The target was a CRM domain-containing protein from Fusobacteriia, and the sequence used may be just one domain of it. The binding site centered on a glutamate-rich helix, together with the strand that follows it, a nearby phenylalanine and the first few residues of the chain. All structures and binding outcomes here were predicted by computer, not measured in an assay.

The target sequence: MSLTSKKRAFLRKRAHNLEPIFRIGKEGFSETLAQGVLEALIPRELIKVKILQNSEADKNEVAYQIAEMIEAEVVGIIGRTIIFYKENQDKPTISLELKAVK

The starting design, a 69-residue minibinder: SELARAVARLRAELRALVERHLAGTPDAAEFRRKFERIDRRGGDPEEQFKRLVAVQLLILQRIARRAAQ

The predicted pose of the binder on its target:
């Protein structure tokens, strides 16, 4: 099921103070990059990825390629920052907070 | 709507592309699962279209890699 508007807004707000932990450079999307994003996302459930200024990658294409590869939600694309969300059913944190959102 | 028709057409084209080039491989099963996931999640047609375009790019990259092997 896709995220509701209220849940998406909650995640965007929750992500506001996060620092990006991955950067996308000149090479753009790769399966290796997507795997790295997944490994970072699993324990955190919510991360920011930054597209470096020297990247020619289309941010929508890269964001959704990663999301489809790793089965994540694109919470939003703000400037050069992509916000990803993925529930960790084994060790839920932010996903527990999300359940309280209507 | 025009976008909903574009989503349906693209979905059909991508399913055909997978069967033409990847049938009988684990990659075909992978992409079929992605189509099913997109269908099950629903959402507005614009998001569905963006996700299908992303899958299209992944399929083309996989086909290109197989051709290079």
């Amino acid at each position: 099921m896709s995220l509701t508007s209220k849940k998406r807004a909650f995640l965007r707000k929750r992500a506001h103070n996060l620092e990006p932990i991955f950067r996308i450079g000149k090479e753009g999307f790769s399966e290796t990059l997507a795997q790295g994003v997944l490994e970072a996302l699993i324990p955190r459930e919510l991360i920011k990825v930054k597209i470096l200024q020297n990247s020619e990658a289309d941010k929508n294409e890269v964001a959704y390629q990663i999301a489809e590869m790793i089965e994540a939600e694109v919470v939003g694309i703000i400037g050069r920052t992509i916000i990803f969300y993925k529930e960790n059913q084994d060790k839920p944190t932010i996903s527990l907070e999300l359940k309280a959102v209507k | 709507s025009e976008l909903a028709r574009a989503v349906a057409r693209l979905r059909a084209e991508l399913r055909a592309l997978v069967e033409r080039h990847l049938a009988g491989t684990p990659d075909a099963a992978e992409f079929r699962r992605k189509f099913e996931r997109i269908d099950r999640r629903g959402g507005d047609p614009e998001e569905q279209f963006k996700r299908l375009v992303a899958v299209q790019l992944l399929i083309l990259q996989r086909i290109a890699r197989r051709a290079a092997q």

The binder met the target with its second and third helices. Its lysines and arginines faced the target's Glu31, Glu68 and Glu73, while nonpolar side chains lay against the target helix and Phe29. Each new design was made by mutating the best design so far.

The first design, R37H, was predicted to perform worse against the target than the starting design. On the binder's second helix, Arg37 had formed a salt bridge with target Glu68 and rested against Glu71. Histidine kept no steady contact with the target. Being shorter and mostly uncharged, it probably lacked both the reach and the charge to engage these glutamates, so Arg37 stayed.

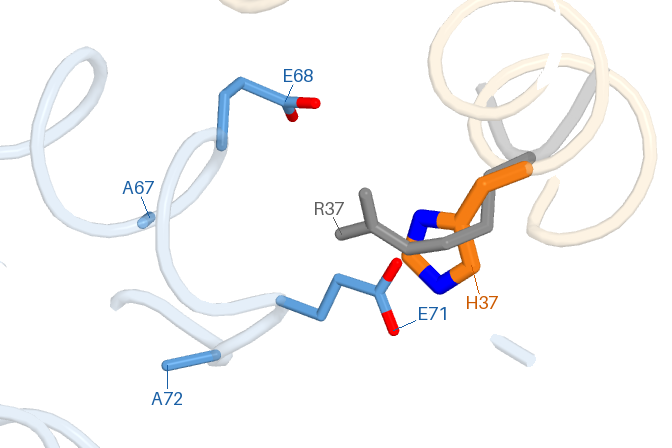
R37H near target Ala67, Glu68, Glu71 and Ala72, with the old side chain in gray, the new one in orange and target residues in blue. In every panel, a dashed line is a polar contact in that particular model; the discussion ignores those that don't recur across predictions.

With V53R, the binder was expected to grip the target more tightly than the starting design did. Val53, on the binder's third helix, had made no lasting contact, whereas arginine just reached target Glu61. So light a touch is only a partial explanation, but a long, positive side chain near an acidic one plausibly added some attraction. V53R was carried forward.

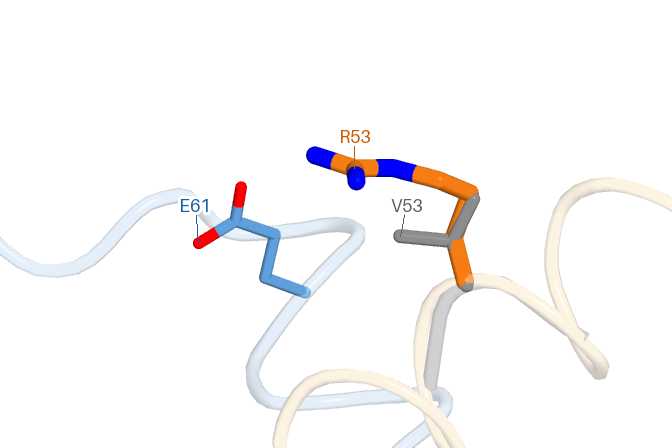
V53R beside target Glu61.

Adding A54G improved the computed affinity over the best design so far. The binder's Ala54, in the third helix, had sat against target Tyr64 and Gln65, and glycine only grazed them. Glycine usually destabilizes a helix, and less contact does not itself explain a gain. Perhaps removing the methyl group let the neighbors settle closer: in this model, binder Arg53 formed a salt bridge with target Glu61. V53R/A54G became the best design so far.

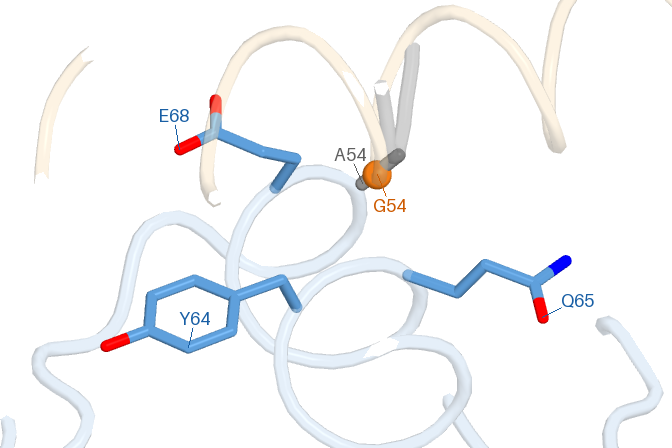
A54G with target Tyr64, Gln65 and Glu68.

After G42Y, the predicted affinity was about the same. Gly42, in the loop between the binder's second and third helices, had only brushed target Ser2. Tyrosine lay against Ser2 and Glu73 and hydrogen-bonded to the latter, but binder Arg41 stopped packing against Ser2. The gain and the loss may have canceled, and the mutation was not kept.

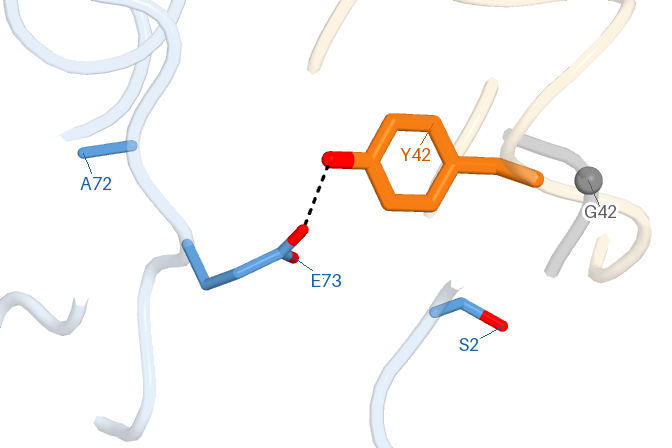
G42Y near target Ser2, Ala72 and Glu73.

Relative to the best design so far, K34H greatly weakened the modelled association. From the binder's second helix, Lys34 had donated a hydrogen bond to the backbone of target Glu68. Histidine leaned on Glu68 without making that bond. A backbone oxygen has little freedom to move toward a partner, so lysine's long, flexible reach and charged tip were probably hard to replace.

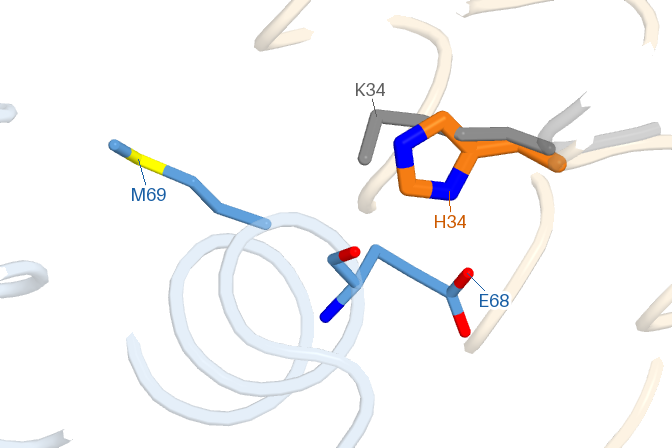
K34H beside target Glu68 and Met69.

For K34N, the prediction was that binding went down. Asparagine also lost the backbone hydrogen bond and hardly reached target Glu68. Elsewhere, binder Arg51 lost a hydrogen bond that it made to the backbone of target Ala72 in the best design so far. Both asparagine and histidine can donate hydrogen bonds, which suggests that this position needed length or positive charge as well. Lys34 was retained.

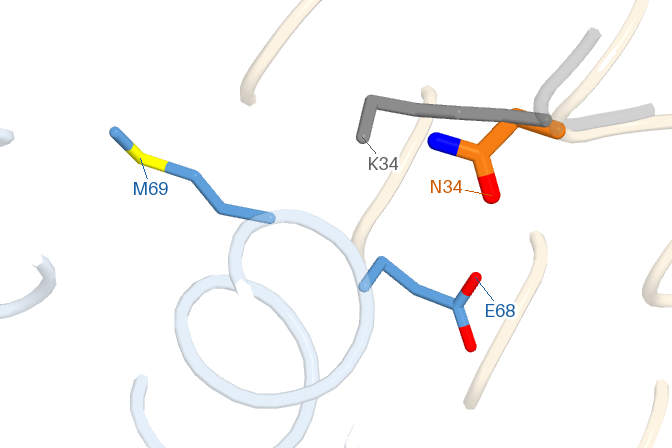
K34N beside target Glu68 and Met69.

The R51L design was predicted to perform far worse than the best design so far. Arg51, on the binder's third helix, had packed against target Tyr64 and Glu68, formed salt bridges with Glu68 and Glu73, and hydrogen-bonded to the Ala72 backbone. Leucine preserved the packing and none of the polar interactions. The likely lesson is that much of arginine's value lay in its charged tip, which can engage several oxygen atoms at once.

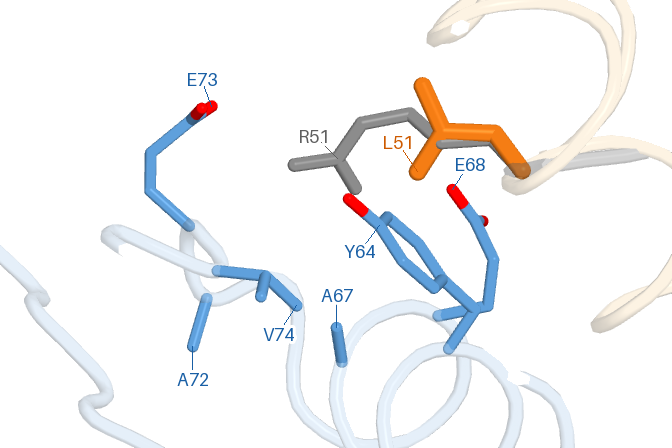
R51L among target Tyr64, Ala67, Glu68, Ala72, Glu73 and Val74.

Once V55A was made, the binder was expected to hold the target more loosely. One helical turn beyond Arg51, the binder's Val55 had pressed against target Glu68, which alanine scarcely touched. Binder Glu47 picked up packing and a hydrogen bond with target Tyr64, but this evidently did not compensate. Glutamate has a nonpolar stem beneath its charge, and valine's extra bulk may have served to cover it.

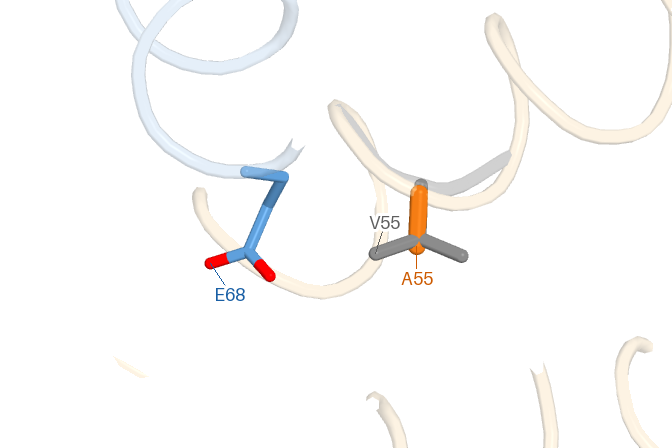
V55A next to target Glu68.

In silico, the affinity of the L58V design fell sharply relative to the best design so far. On the binder's third helix, Leu58 had nestled among target Phe29, Gln65, Glu68 and Met69. Valine kept only the Met69 contact. Both side chains are hydrophobic, but valine is a carbon shorter and apparently could not span this patch between the target's helix and its aromatic loop residue.

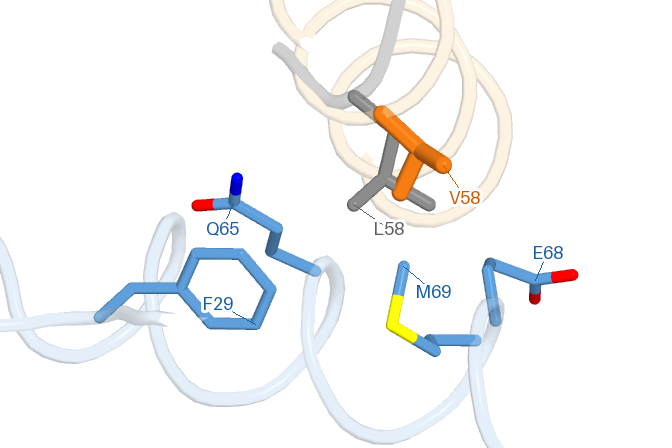
L58V with target Phe29, Gln65, Glu68 and Met69.

After Q61L, the computed affinity was essentially unchanged. The binder's Gln61, farther along the third helix, had lain against target Phe29, and leucine did likewise. A greasier side chain might seem a better partner for an aromatic ring, but glutamine apparently covered it well enough already. Gln61 stayed.

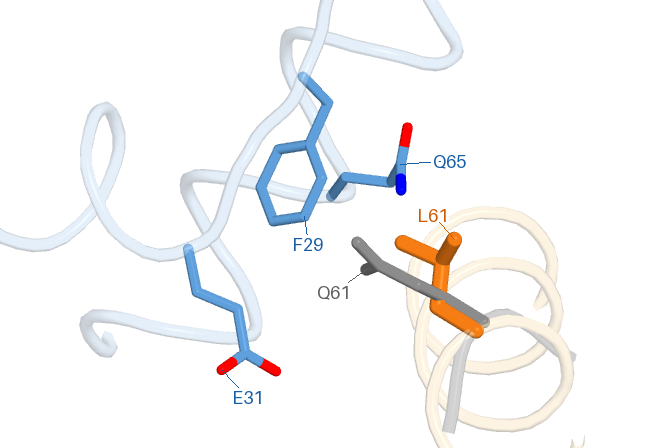
Q61L near target Phe29, Glu31 and Gln65.

Compared with the best design so far, R62K did not appreciably alter the predicted association. Arg62, toward the end of the binder's third helix, had formed a salt bridge with target Glu31, while lysine made only glancing contact. The positive charge remained, and binder Arg65 also paired with Glu31, which may explain why the lost bridge cost so little. The mutation was not carried forward.

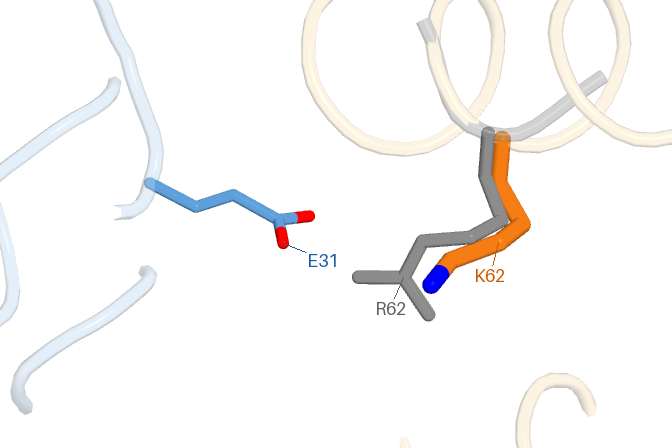
R62K beside target Glu31.

The computed verdict on L57H was that binding went down. Leu57, on the binder's third helix, had rested on target Glu61 and Gln65, and histidine rested on the same pair. The contacts therefore did not explain the decline. One possibility is that the rigid ring fitted this space less comfortably than leucine.

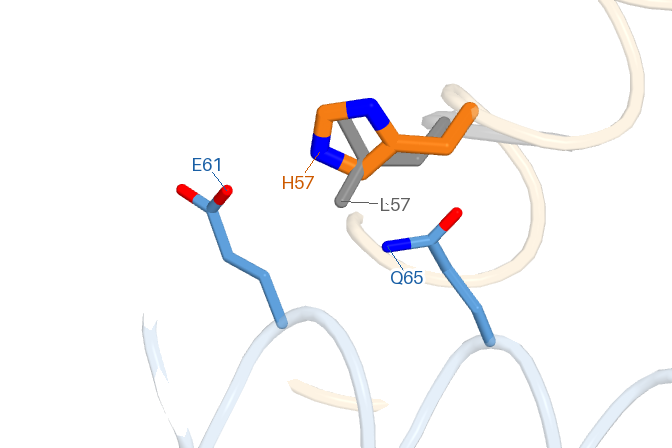
L57H with target Glu61 and Gln65.

Against the target, Q61Y was predicted to perform on par with the best design so far. Where the binder's Gln61 had touched only target Phe29, tyrosine spread across Phe29, Ser30 and Glu31. The wider footprint brought no clear benefit and was not adopted. Together with the leucine result, it suggested a tolerant position where quite different side chains could cover Phe29.

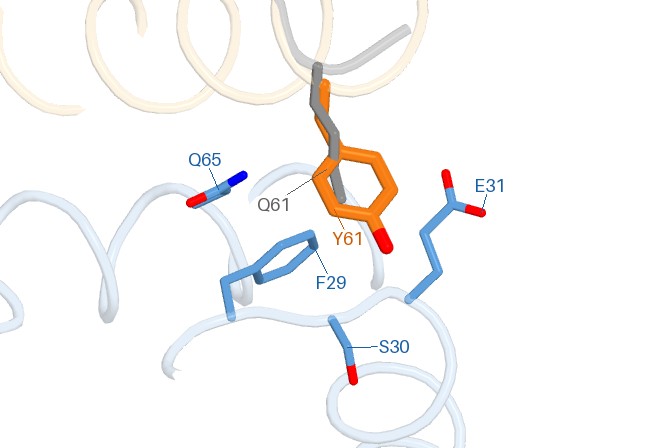
Q61Y near target Phe29, Ser30, Glu31 and Gln65.

With L22F, the binder was expected to grip about as tightly as the best design so far. This position lay on the binder's first helix, and neither leucine nor phenylalanine made steady contact with the target. Exchanging hydrophobic residues away from the interface presumably left the binding face much as it was. Leu22 was kept.

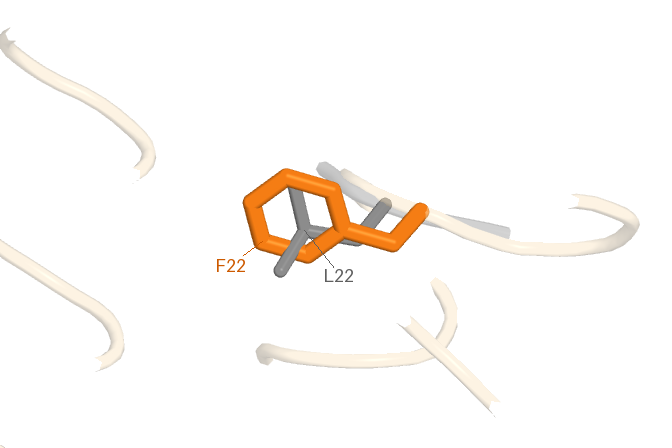
L22F, with no target residue close enough to be drawn.

The modelled affinity of E47M was level with that of the best design so far. Early in the binder's third helix, Glu47 had formed a salt bridge with target Arg8 but also sat near the like charge of Glu73. Methionine removed both the attraction and the repulsion, and packed against Arg8 instead.

Other contacts shifted too. Binder Lys34, Arg37 and Arg41 gained hydrogen bonds involving the backbone, with target Met69, Glu71 and Ser2 respectively. Meanwhile Arg37 lost a salt bridge to target Glu71, and binder Arg51 lost its bridge to Glu68 and its bond to the Ala72 backbone. These trades seem to have balanced out, and Glu47 stayed.

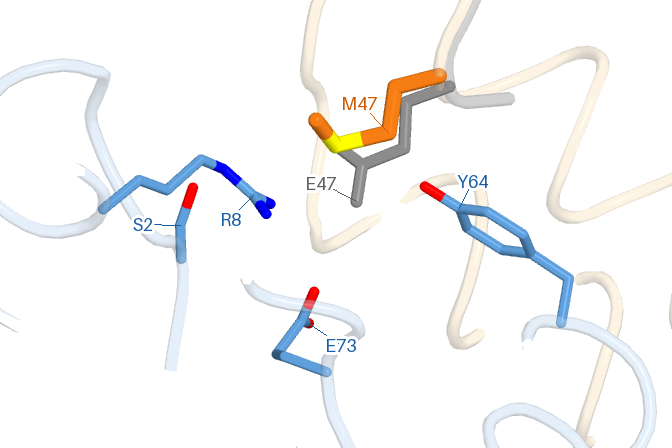
E47M among target Ser2, Arg8, Tyr64 and Glu73.

After L57N, the predicted affinity was about the same as that of the best design so far. Like the binder's Leu57, asparagine lay against target Gln65, but it exchanged the packing on Glu61 for a hydrogen bond. That bond may have made up for the lost nonpolar contact, whereas the bulkier histidine had formed no such bond. Leu57 was retained.

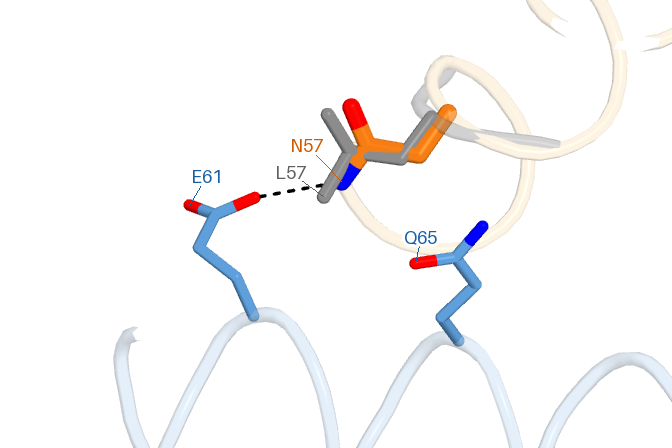
L57N with target Glu61 and Gln65.

The best design overall was V53R/A54G. It was predicted to bind far better than the starting design, and its interface was modelled with confidence.

Its sequence: SELARAVARLRAELRALVERHLAGTPDAAEFRRKFERIDRRGGDPEEQFKRLRGVQLLILQRIARRAAQ

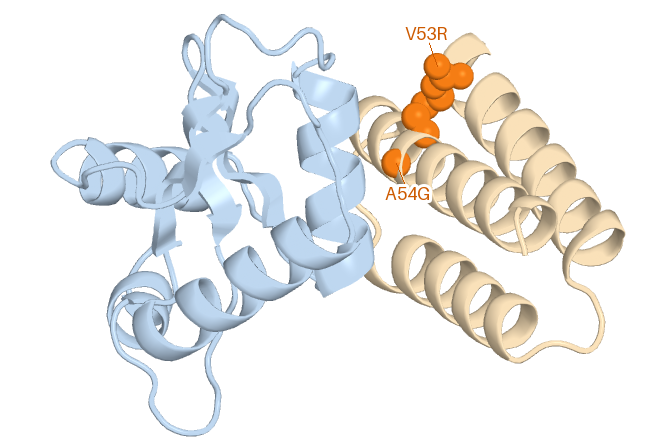
The whole final complex, with the target in pale blue, the binder in pale orange and the V53R/A54G changes as orange spheres.

For this target, the predictions favor a binder that meets the acidic surface with long, positively charged side chains. Binder Arg51 tied together target Glu68, Glu73 and the Ala72 backbone, Lys34 reached the Glu68 backbone, and Arg37 paired with Glu68 at the start and Glu71 in the best design. An arginine at binder position 53 extended the same pattern to target Glu61. The predictions also favor closely matched sizes along the binder's third helix: leucine at 58 to span target Phe29 and Met69, valine at 55 against Glu68, and glycine at 54 opposite Tyr64 and Gln65.

The changes to avoid, by the same predictions, are shorter, uncharged residues at binder positions 34, 37 and 51, smaller ones at 55 and 58, and histidine at 57, where leucine or asparagine served about equally. Binder positions 22, 42, 47, 61 and 62 tolerated the substitutions tried without gaining from them, even when the new side chain touched more of the target.